User: What surface does this nanobody cover on its target, a heavy metal-associated domain superfamily protein from Helianthus annuus?

Target: MLQKKIVINIQTNCEKCRTEAMKAAAKALGVNSVEVQGEDKKRMVVIGEGVDAAALTKLVRKKIKNASLEMVQQL

Starting nanobody: QVQLQESGGGLVQAGGSLRLSCAASGHISSIRLMGWFRQAPGKEREFVGAIDSGDGSTSYADSVKDRFTISRDNAKNTVYLEMNNLKPEDTAVYYCAAVVAPNVSPYSERFQIYWGQGTQVTVSS

Backbone model:
């Protein structure tokens, strides 16, 4: 099964909001892992199989309204 | 590593109830969230509900809200799914899942998802 790497920019100073966004992403169909990276943890990296990047970004936006899709890469 | 063992599946008539169990073992202190997914024949796996390991808050898919309840027994490291008013469309293999955060650093935090083997629930009309 082919995995994708999806990067979502998240801009928040709220650590709880960031954790809740990670939990929301983990519930999406096909997600294997969720990681927040970078200085100030502004990049969310999701690895999964069959993950719909637009749908995932919408779920993350429920917790962090300014979340935006940065990249989708077939692995 | 975290291991998950589901039990409690079976055959039930529409309108009936079942309780599923998921026992966790291994590195359980790193579990942040436990929950349930299901996969009906010919369909994609879908989220059912989850319970937060920290504050015990629960969340549910709209299709099961008000019919299903998730609870936890911390002494047994076990999460339960109480399914009431079951419908034929609830027929699926039910999978326990755990969201684990094994490593935290100043520059990153990662959640890894672990799965059980699944238990069959069949709801007859």

Advisor: It covers a helix and the neighboring strand, with CDR3 running along that strand through backbone hydrogen bonds. All structures and binding effects here are computed, not measured. Numbering is sequential along each chain and follows no antibody scheme.

User: Binder L33 in CDR1 rests against target K23. What does L33Q do?

Advisor: It gives a large predicted loss. No reliable pose emerges, but leucine may suit the lysine's hydrocarbon stem better than a polar amide does.

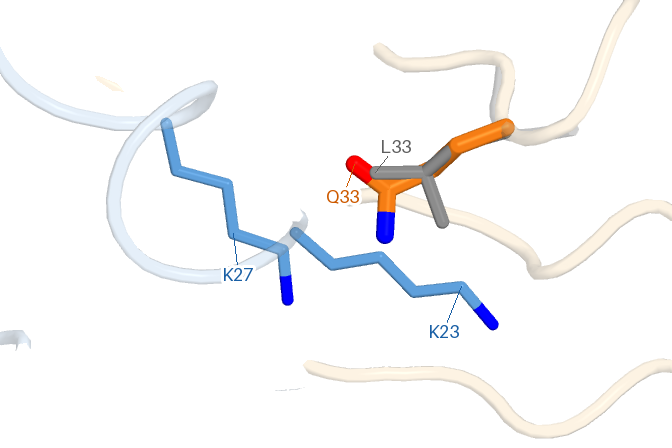
L33Q overlaid on the earlier pose near target K23 and K27, with the old side chain gray, the new one orange and target residues blue. Each close-up shows one of several predicted models, with close polar atoms joined by dashes; only those that persist from model to model count as bonds in the text.

User: In CDR3, Q112 hydrogen-bonds to the backbone of target N32. How does Q112Y fare?

Advisor: This design is predicted to bind far worse. Its placement is uncertain; perhaps the bulky ring cannot reproduce glutamine's bond.

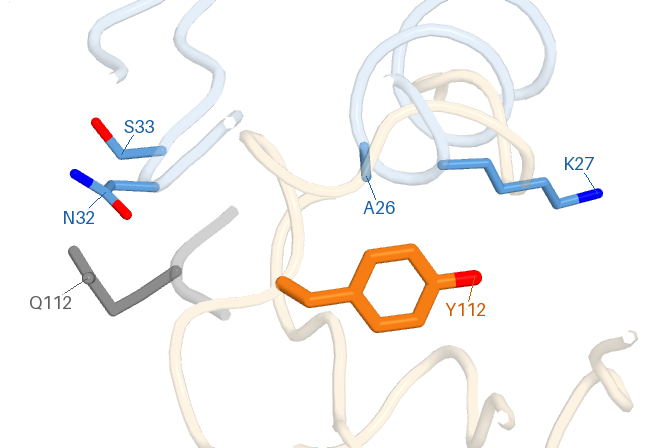
Q112Y overlaid on the earlier pose, with target A26, K27, N32 and S33.

User: Its neighbor F111 touches target M22 and K23 and pairs with the V34 backbone. What about F111W?

Advisor: Predicted binding is greatly improved, making this the current lead. Tryptophan keeps those contacts and reaches target T19, so the larger ring probably covers the helix more fully. Elsewhere, binder S105 gains a backbone hydrogen bond to target K41, while binder V99 and E109 lose contact with target A26 and M22, respectively.

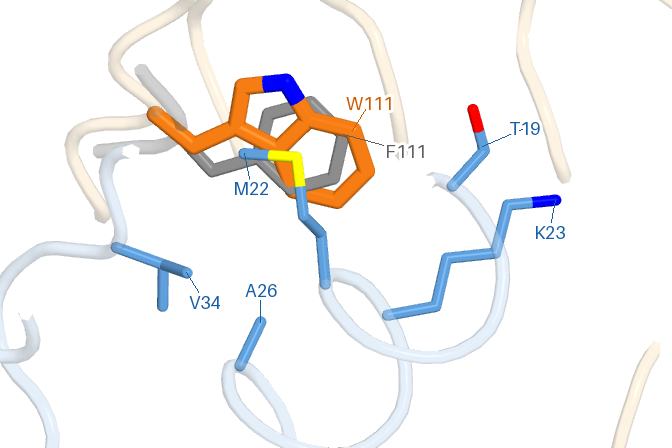
F111W with target T19, M22, K23, A26 and V34.

User: D52 in CDR2 forms a salt bridge with target K23. What happens with D52Q?

Advisor: The mutation is computed to be unfavorable. Glutamine hydrogen-bonds to that lysine, and binder L33 loses contact with it. A neutral partner seems a poor substitute for a negative charge.

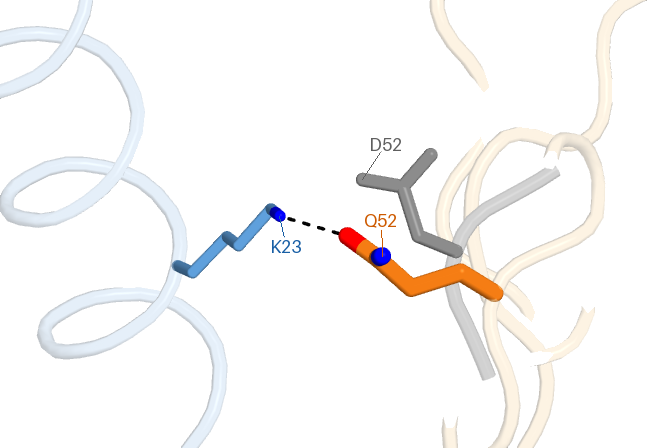
D52Q with target K23.

User: Y107 in CDR3 bonds backbone to backbone with G38 in a target loop. And Y107N?

Advisor: Predicted binding is essentially unchanged, so the current lead stays. The bond persists, presumably because it needs no particular side chain.

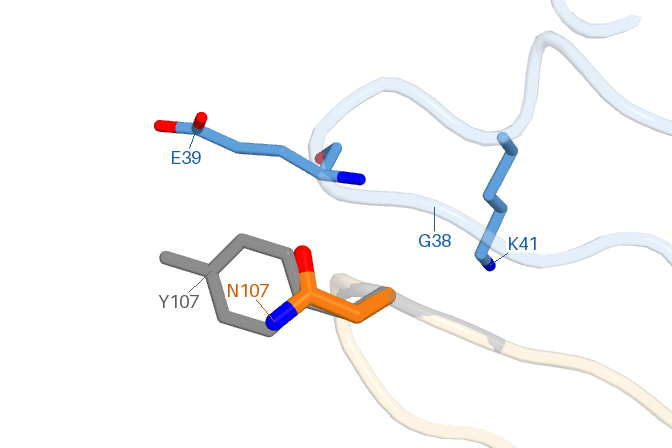
Y107N with target G38, E39 and K41.

User: Binder E109 pairs with the backbone of V36 on the target strand. What does E109N do?

Advisor: The design is predicted to bind more weakly. The pairing survives, but binder S105 loses its bond to target K41, and binder S108 loses contact with target Q37. Glutamate's charge may help position CDR3 near that lysine.

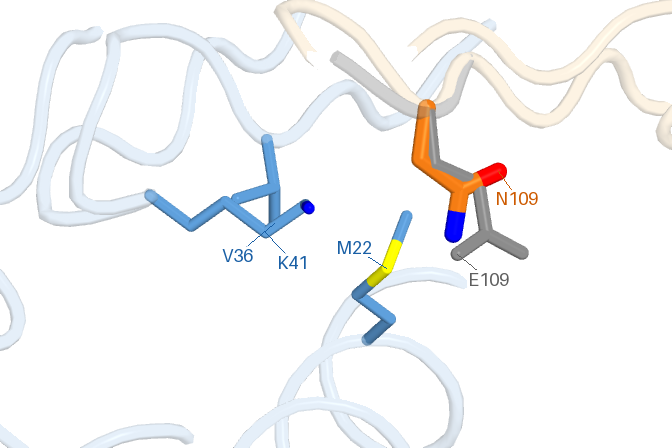
E109N with target M22, V36 and K41.

User: S57 in CDR2 has no consistent target contact. How about S57A?

Advisor: There is no clear predicted change, and serine stays. Alanine makes no lasting contact either, which may explain the tolerance, although binder L33 stops touching target K23.

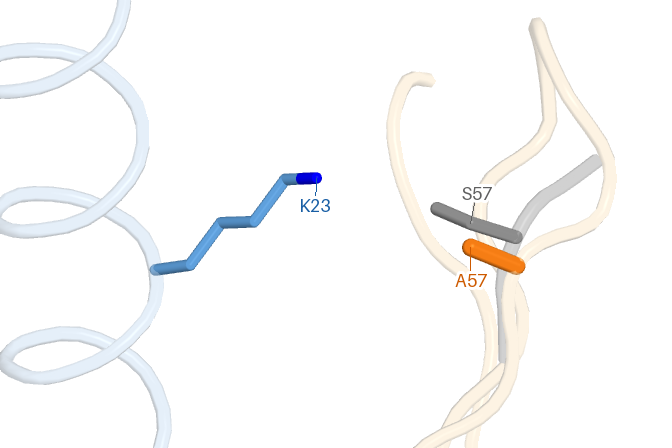
S57A with target K23.

User: R110 in CDR3 lies against target E35. What follows from R110N?

Advisor: Predicted binding is reduced. Asparagine still touches E35, but binder Q112 loses its bond to the target N32 backbone. The smaller residue may support this stretch of CDR3 less well.

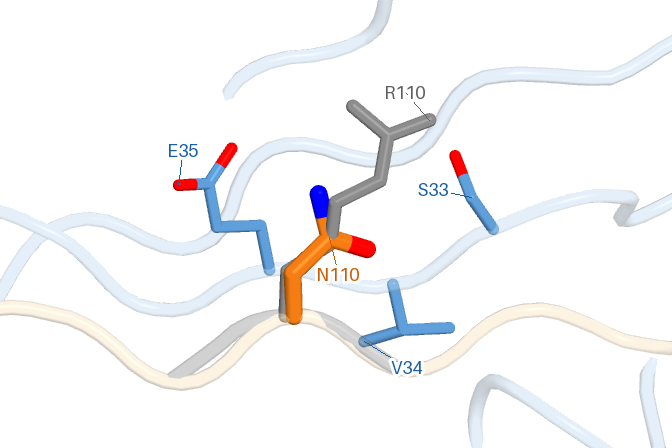
R110N with target S33, V34 and E35.

User: I113 in CDR3 contacts target A26, V31 and N32, pairing with the N32 backbone. What about I113H?

Advisor: It brings a predicted gain and joins F111W in the current lead. Histidine retains those contacts and adds hydrogen bonds to the backbone of target A26 and N32. Its ring apparently fills the same space while satisfying polar groups that isoleucine cannot.

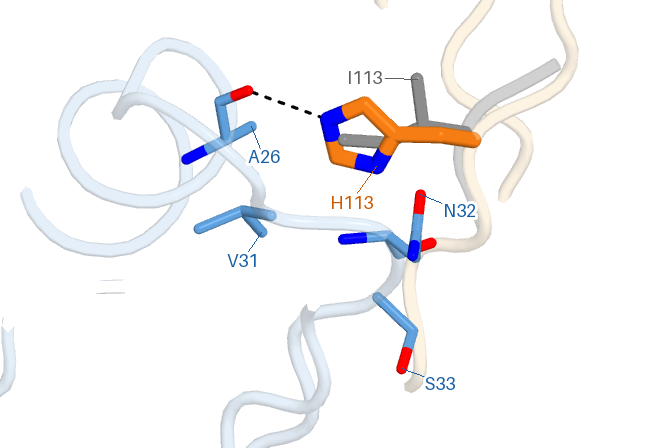
I113H with target A26, V31, N32 and S33.

User: Binder Y107 now touches target E39 besides bonding to G38. How does Y107F compare?

Advisor: It is predicted to bind about equally well and is not adopted. The backbone bond remains while the E39 contact disappears, suggesting that this contact contributes little.

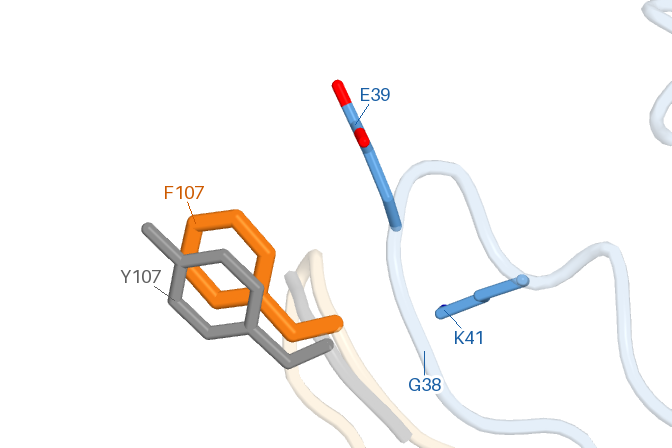
Y107F with target G38, E39 and K41.

User: What does E109Y do where the binder's glutamate pairs with target V36?

Advisor: Predicted binding is sharply reduced. Tyrosine keeps the pairing and leans against target K41, which loses its bond to binder S105. Like asparagine, it removes a negative charge near the lysine, a plausible shared cost.

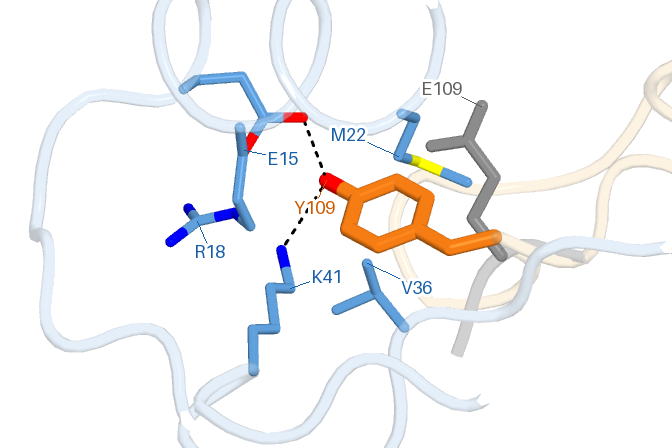
E109Y with target E15, R18, M22, V36 and K41.

User: Binder W111 covers target T19, M22 and K23 and pairs with V34. And W111D?

Advisor: A large predicted loss follows, with no dependable pose. A short, charged side chain probably cannot replace the ring's broad nonpolar surface.

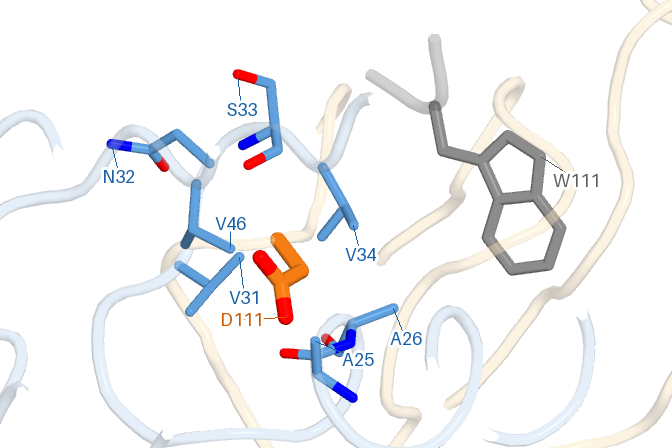
W111D overlaid on the earlier pose, with target A25, A26, V31, N32, S33, V34 and V46.

User: Binder Q112 still bonds to the target N32 backbone. How does Q112Y fare in the current lead?

Advisor: It is again computed to be strongly unfavorable, leaving the binding mode unresolved. The same result in both backgrounds suggests that tyrosine fits this position poorly.

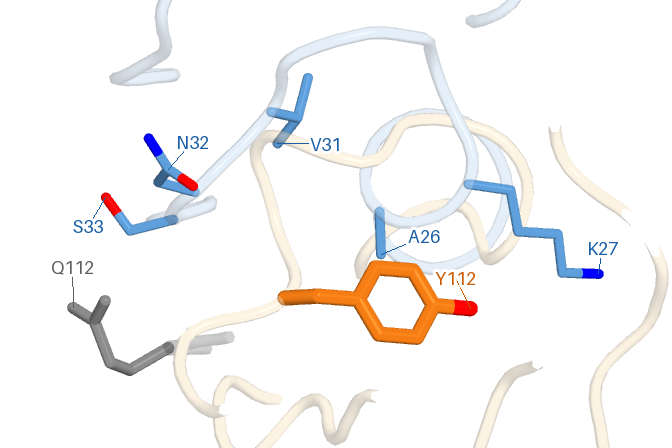
Q112Y overlaid on the earlier pose, with target A26, K27, V31, N32 and S33.

User: P102 in CDR3 makes no persistent target contact. What happens with P102I?

Advisor: This design is predicted to bind more tightly and becomes the current lead. Isoleucine has no regular target partner either. However, binder Y107 now rests on target G38, binder R110 touches target S33, and framework W115 hydrogen-bonds to target N32, while binder S105 loses its bond to target K41. Removing proline's backbone constraint may let the loop settle differently.

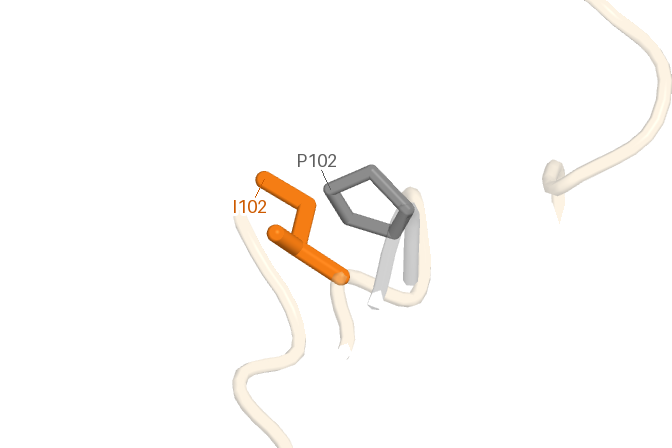
P102I, with no target residue close enough to draw.

User: Binder R110 now touches target S33 and E35, forming a salt bridge with the latter. What about R110H?

Advisor: Predicted binding is about the same, so arginine stays. Histidine touches only E35, without the salt bridge. Binder Y107 loses its packing against target G38 and E39, while binder S105 regains its bond to target K41. These shifts may offset one another, and the salt bridge appears dispensable.

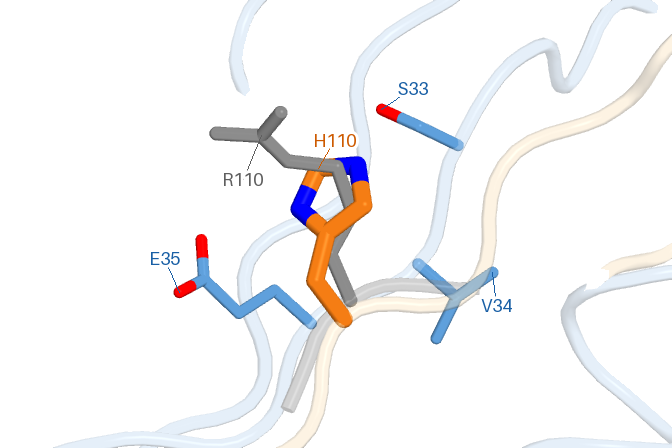
R110H with target S33, V34 and E35.

User: What does W111S do to the binder, replacing the ring that meets target T19, M22 and K23?

Advisor: The design is predicted to bind far more weakly and cannot be placed reliably. Serine is uncharged, so loss of the ring is the likelier common explanation for this result and that of W111D.

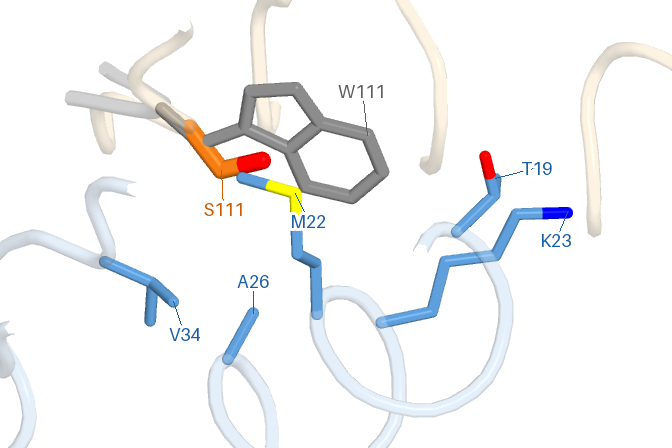
W111S with target T19, M22, K23, A26 and V34.

User: Binder Y107 lies against target G38 and E39 and bonds to the G38 backbone. And Y107M?

Advisor: The mutation is computed to be roughly neutral and is not kept. Methionine preserves those contacts, and binder S108 gains a hydrogen bond to target E35. Again, the backbone seems to matter more than the side chain.

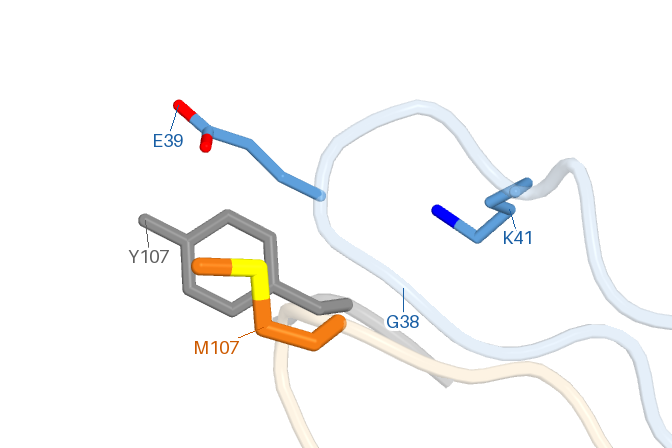
Y107M with target G38, E39 and K41.

User: Which design is best overall?

Advisor: The one combining F111W, I113H and P102I. It is predicted to bind far better than the start, with a confidently modelled interface.

Final nanobody: QVQLQESGGGLVQAGGSLRLSCAASGHISSIRLMGWFRQAPGKEREFVGAIDSGDGSTSYADSVKDRFTISRDNAKNTVYLEMNNLKPEDTAVYYCAAVVAINVSPYSERWQHYWGQGTQVTVSS

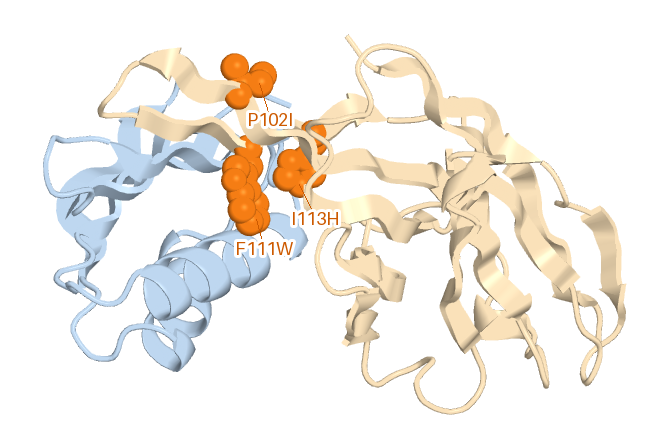
The final complex, with the target pale blue, the binder pale orange and the side chains changed by P102I, F111W and I113H as orange spheres.

User: What does this target want from a binder?

Advisor: The predictions favor a CDR3 whose backbone pairs with target N32, V34, V36 and G38. Along it, they favor tryptophan at binder 111 against the helix, histidine at 113 for both packing and hydrogen bonding, glutamine at 112 and glutamate at 109. Isoleucine is preferred to proline at 102, probably through loop shape. Binder 107 tolerates varied side chains, and 110 accepts arginine or histidine.

Outside CDR3, they favor leucine at binder 33 and an acidic residue at 52 beside target K23. Binder F37, F47 and S59 meet target K27, and binder E44 meets target L29, though alternatives there are untested.

The binder changes they disfavor are small polar residues at 111, tyrosine at 109 or 112, asparagine at 109 or 110, and glutamine at 33 or 52.